Mutating a minibinder against the putative L,D-transpeptidase ErfK/SrfK

The target is the putative L,D-transpeptidase ErfK/SrfK from Alphaproteobacteria.

Target sequence: MITRRHFLNTAAATAGLAATSVNAQGYLIPEQQLPRIVRIDRDYAPGEIHVEPGNFKLYFMFSPGMAMEYSVGIGRAGLYESGDFIIQVKKEWPSWTPTPEMIERDPGSYLQYEDGMEGGINNPLGARALYLFKGNRDTFLRIHGTNAPRTIGSAVSNGCVRLVNSHISDLYNRVPLNTRAVLH

Starting binder sequence: PEPLSFEETVEMFKEKFGLDEDDEELVKKFLRPMFIDGDGTFKPSEEAVEKVLEKTKSKAFKEFIKKYYK

All structures and binding changes here are computed predictions, not measurements.

Candidate 1 makes F13Y in the starting binder, our initial working design. F13, in helix 1, rests against target I37 and M66. For predicted binding, is F13Y an upgrade or a downgrade?

Result: A downgrade, so F13 stays. The variant cannot be placed reliably on the target. Tyrosine's added hydroxyl may be costly to bury beside two nonpolar side chains.

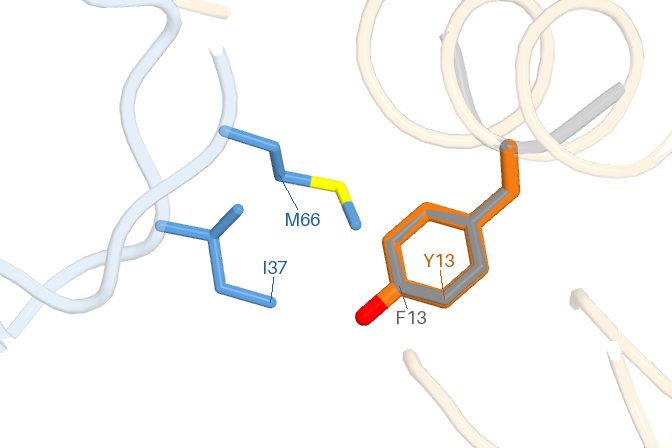
F13Y overlaid on the earlier pose, with the old side chain gray, the new one orange, and target I37 and M66 blue. Throughout, dashed lines are the polar contacts of just the one model drawn; the discussion ignores those that don't recur across predictions.

Candidate 2 is M12F+Y68I. Binder M12, in helix 1, touches target R39 and M66, while Y68, in helix 4, lies against target F60 and F62. Does the pair sacrifice predicted binding strength?

Result: Yes, a great deal, and both mutations are dropped. No dependable pose emerges. A rigid ring may fit poorly where methionine could bend, or isoleucine may fall short of the target's aromatic rings.

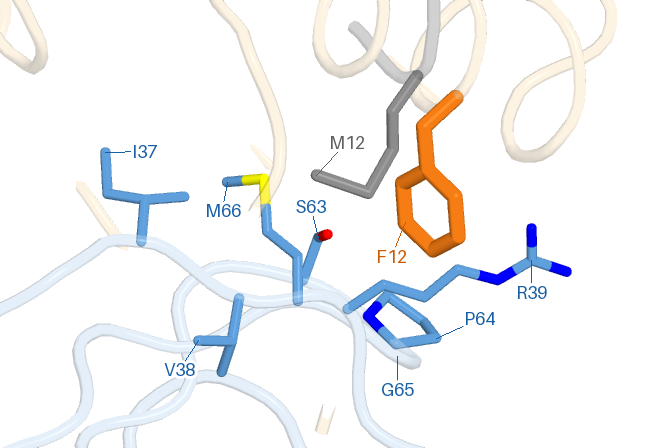
M12F beside target I37, V38, R39 and M66.

Candidate 3 is P1F+F35E. P1, at the binder's N-terminus, meets target V38 and Y59; F35, in helix 2, has no consistent target contact. Do these mutations improve modelled binding?

Result: No, predicted binding is worse, and neither is kept. The binder's placement is uncertain. Losing proline's compact fit or putting a charge in helix 2 could be responsible.

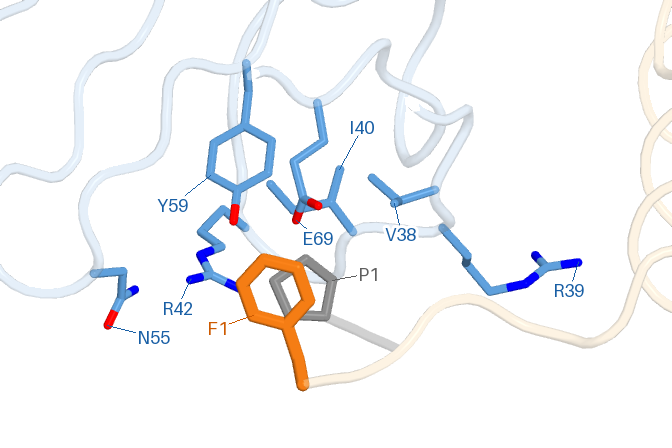
P1F overlaid on the earlier pose, near target V38, R39 and Y59.

Candidate 4 is L4F. Binder L4, in the opening loop, only grazes target I37, V38 and R39. Is this variant a predicted upgrade or downgrade?

Result: A large downgrade, so L4 remains. There is no trustworthy pose to inspect, but light contact need not mean spare room, and the ring may crowd the loop.

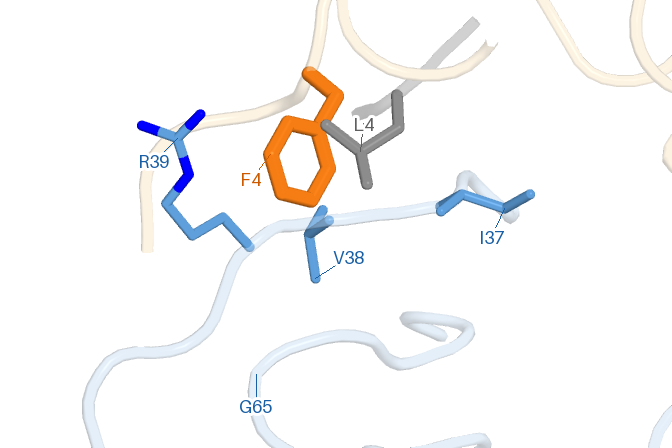
L4F alongside target I37, V38 and R39.

Candidate 5 is I36W+Y68H. Binder I36, in helix 2, makes no lasting target contact, and Y68 sits against target F60 and F62. Does this combination give up computed binding strength?

Result: No, predicted strength improves, and both mutations enter the working design. H68 still meets target F60 and F62, and its backbone gains a hydrogen bond to target R174. W36 finds no regular partner on the target, and binder F13 loses touch with target M66. The smaller ring at 68 may let helix 4 settle closer, though neither mutation can be credited alone.

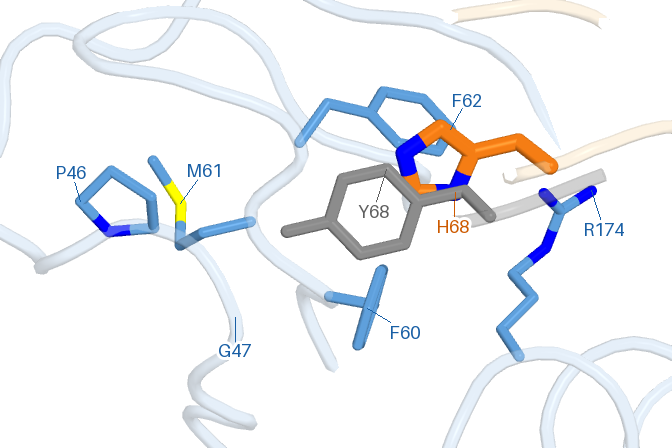
Y68H with target F60, F62 and R174.

Candidate 6 is S5T, at a position in the binder's opening loop with no persistent target contact. Is the binder expected to bind better?

Result: Yes, predicted binding goes up, and S5T is carried forward. T5 does not engage the target consistently either, so contacts do not explain the gain. Threonine's branched side chain might steady the loop.

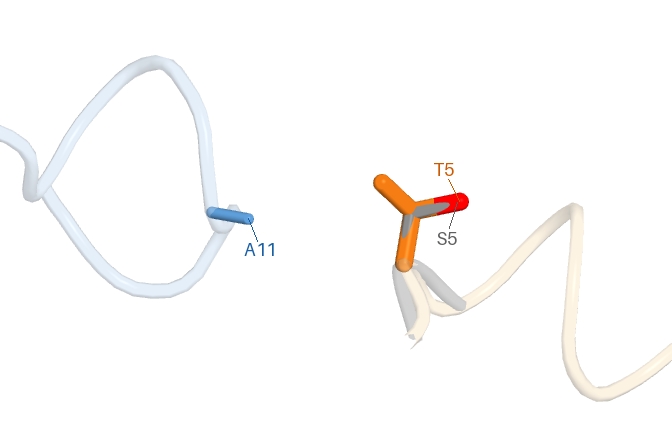
S5T with target A11, the old binder overlaid on the new pose.

Candidate 7 is M34F+F64I. In the working design, M34 in helix 2 touches target I37, and F64 in helix 4 touches target F62 and M66. For modelled binding, is this an upgrade or a downgrade?

Result: A large downgrade, and the pair is discarded. The binder adopts a different pose: F34 meets target F62 and hydrogen bonds through its backbone to target R174, while I64 lies against target P64. Moving aromatic bulk between helices probably spoils the original fit, and the new contacts do not appear to compensate.

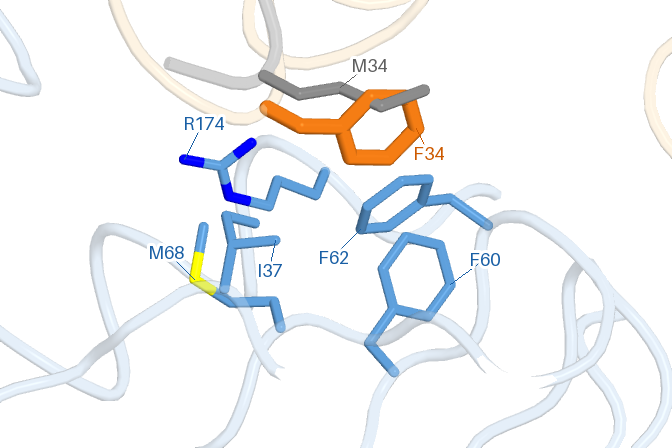
M34F near target I37, F62 and R174, the old binder overlaid on the new pose.

Candidate 8 is P3E. Binder P3, in the opening loop, leans on target R36. Does P3E cost predicted binding strength?

Result: Yes, heavily, so P3 stays. Glutamate could in principle pair with arginine, but the variant has no convincing pose. Proline's packing and backbone rigidity may matter more here than a complementary charge.

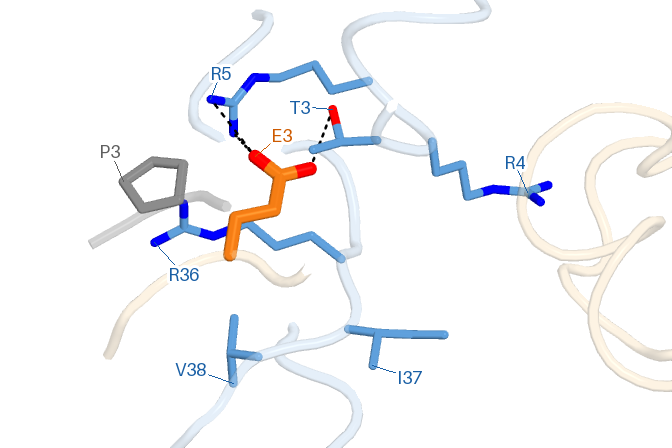
P3E near target R36, I37 and V38.

Candidate 9 is F13W. Binder F13 now rests against target I37. Does tryptophan make modelled binding better?

Result: No, predicted binding is far worse, and F13 is retained. The complex cannot be modelled with confidence. Together with F13Y, this suggests a site with little tolerance for extra bulk or polarity.

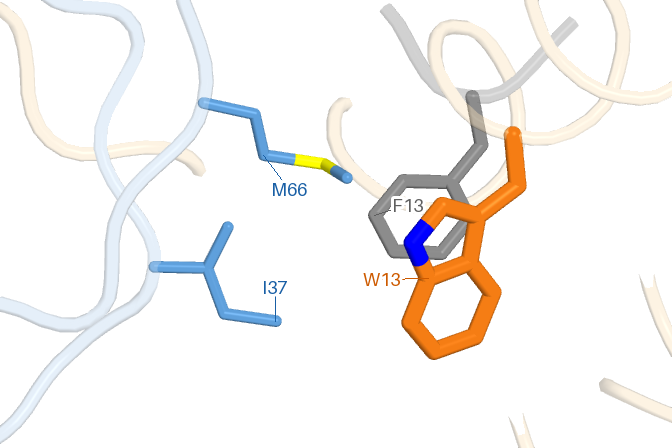
F13W beside target I37 and M66.

Candidate 10 is F13Y+Y69F. Binder F13 contacts target I37, while Y69, in helix 4, now only brushes target I37, F62, M68 and R174. Is the pair a computed upgrade or downgrade?

Result: A large downgrade, and neither mutation is adopted. No reliable pose is found. F13Y is already unfavorable alone in the starting binder, so the loss cannot be pinned on removing the hydroxyl at 69.

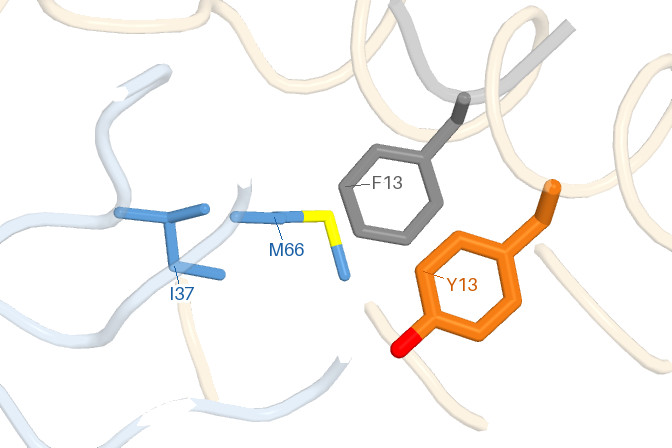
F13Y with target I37 and M66.

Candidate 11 is Y69R, replacing the tyrosine that skims target I37, F62, M68 and R174. Is binding strength predicted to suffer?

Result: Yes, greatly, so Y69 stays. R69 holds no stable target contact, and the binder shifts. Its M34 reaches target M68 and its T41 reaches target D170, but its F42 leaves target P35 and its H68 loses the backbone hydrogen bond to target R174. Repulsion between the two arginines is plausible, as is a need for the aromatic ring.

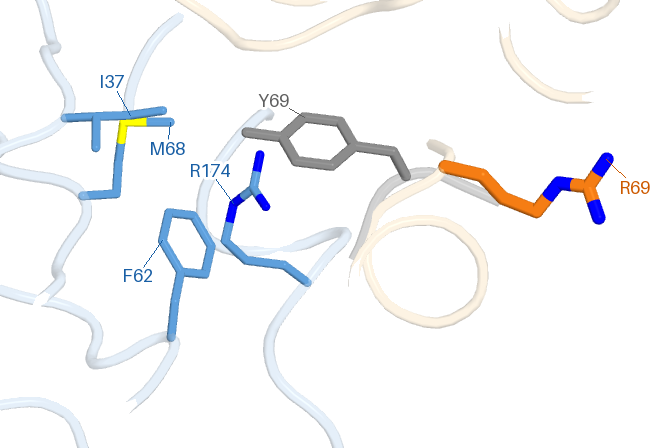
Y69R among target I37, F62, M68 and R174.

Candidate 12 is E15I. Binder E15, in helix 1, forms a salt bridge with target R39. Does E15I raise computed affinity?

Result: No, predicted affinity falls sharply, and E15 is kept. The variant's pose is unresolved. Isoleucine cannot form the salt bridge, which likely helps position helix 1.

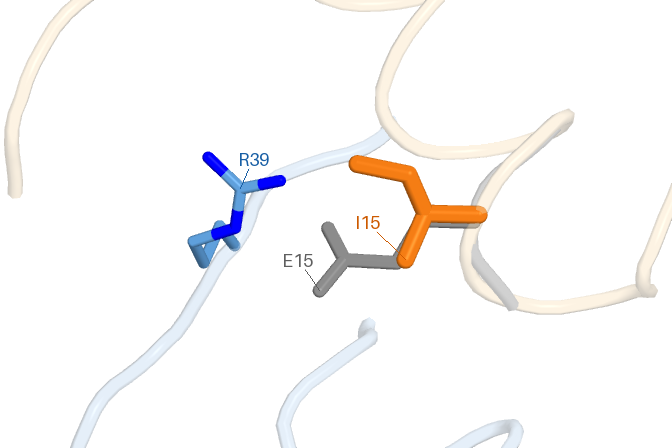
E15I overlaid on the earlier pose, with target R39.

Candidate 13 is K16H. Binder K16, in helix 1, hydrogen bonds to the backbone of target P64 and lies along target M66. For predicted binding, is K16H an upgrade or a downgrade?

Result: A downgrade, leaving the working design unchanged. H16 keeps the contact with target M66 but hydrogen bonds to target S63 instead, and binder P1 loses target V38. Lysine's long, flexible reach to the backbone seems to suit this loop better.

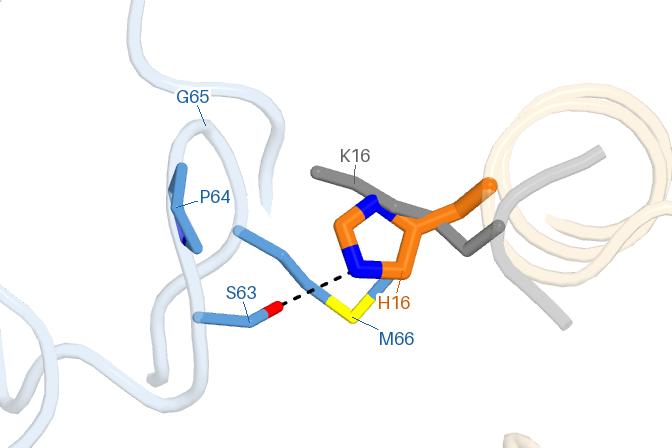
K16H next to target S63, P64, G65 and M66.

Candidate 14 is L4I+Y69I. Binder L4 now grazes target R39, and Y69 lightly touches target I37, F62, M68 and R174. Do these mutations sacrifice modelled binding strength?

Result: Yes, by a wide margin, and both are set aside. With no credible pose, the cause is unclear. Isoleucine branches close to the backbone and might disturb either the loop or the end of helix 4.

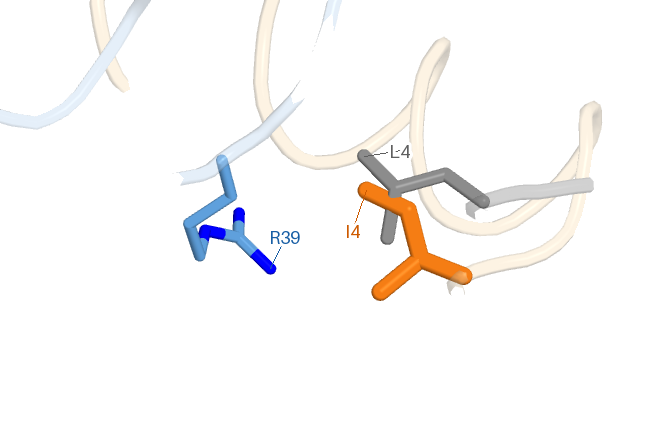
L4I overlaid on the earlier pose, near target R39.

Candidate 15 is F42V. Binder F42 sits in a loop against target P35. Is the variant predicted to bind better?

Result: Yes, modelled binding goes up, and F42V joins the working design. V42 has no sustained target contact, but the pose shifts. Binder D39 now meets target L34 and P35, and binder G40 forms a backbone-to-backbone hydrogen bond with target P35. The bond from H68 to target R174 is lost. Removing the bulky ring probably lets the loop itself approach the target.

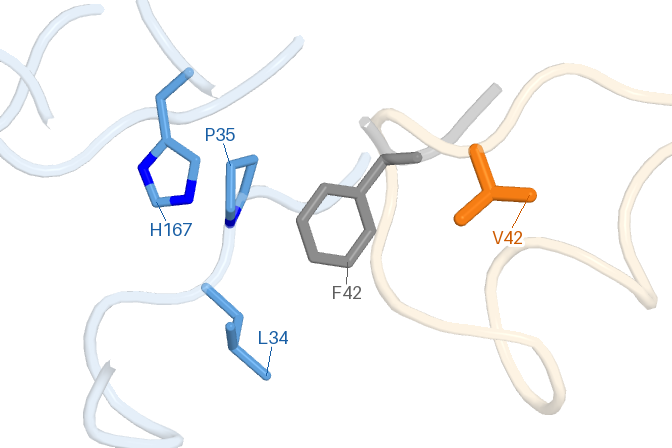
F42V with target L34, P35 and H167.

The best design overall is S5T+I36W+F42V+Y68H. It is predicted to bind far better than the starting binder, with a confidently modelled interface.

Final binder sequence: PEPLTFEETVEMFKEKFGLDEDDEELVKKFLRPMFWDGDGTVKPSEEAVEKVLEKTKSKAFKEFIKKHYK

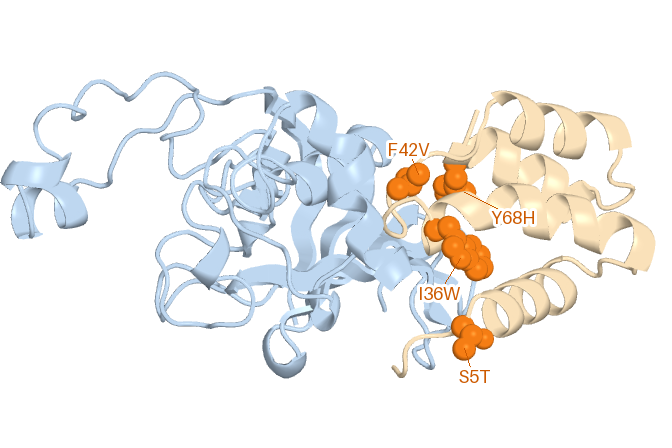
The final complex, with the target pale blue, the binder pale orange, and the side chains changed by S5T+I36W+F42V+Y68H as orange spheres.

The predictions favor a binder that covers the target's nonpolar strand residues with closely fitted side chains. Binder M12, F13, F17 and M34 cover the patch around target I37 and M66, while F64 and H68 bring rings to the patch at target F60 and F62. Compact prolines at binder positions 1 and 3 meet target V38, Y59 and R36.

The favored polar contacts are an acid at binder position 15 for target R39, a long hydrogen bond donor at 16 for the backbone of target P64, and tyrosine at 69, which in the final model both touches and hydrogen bonds to target R174. A smaller side chain at 42 appears to let binder residues 39 to 41 settle around target P35. Threonine is favored at 5 despite lacking a regular contact, and W36 and H68 are supported only as a pair.

The predictions argue against extra bulk at binder positions 4 and 13, glutamate at 3, histidine at 16, arginine at 69, and removing the salt bridge at 15. Even lightly touching residues, such as binder L4, should not be assumed free to change.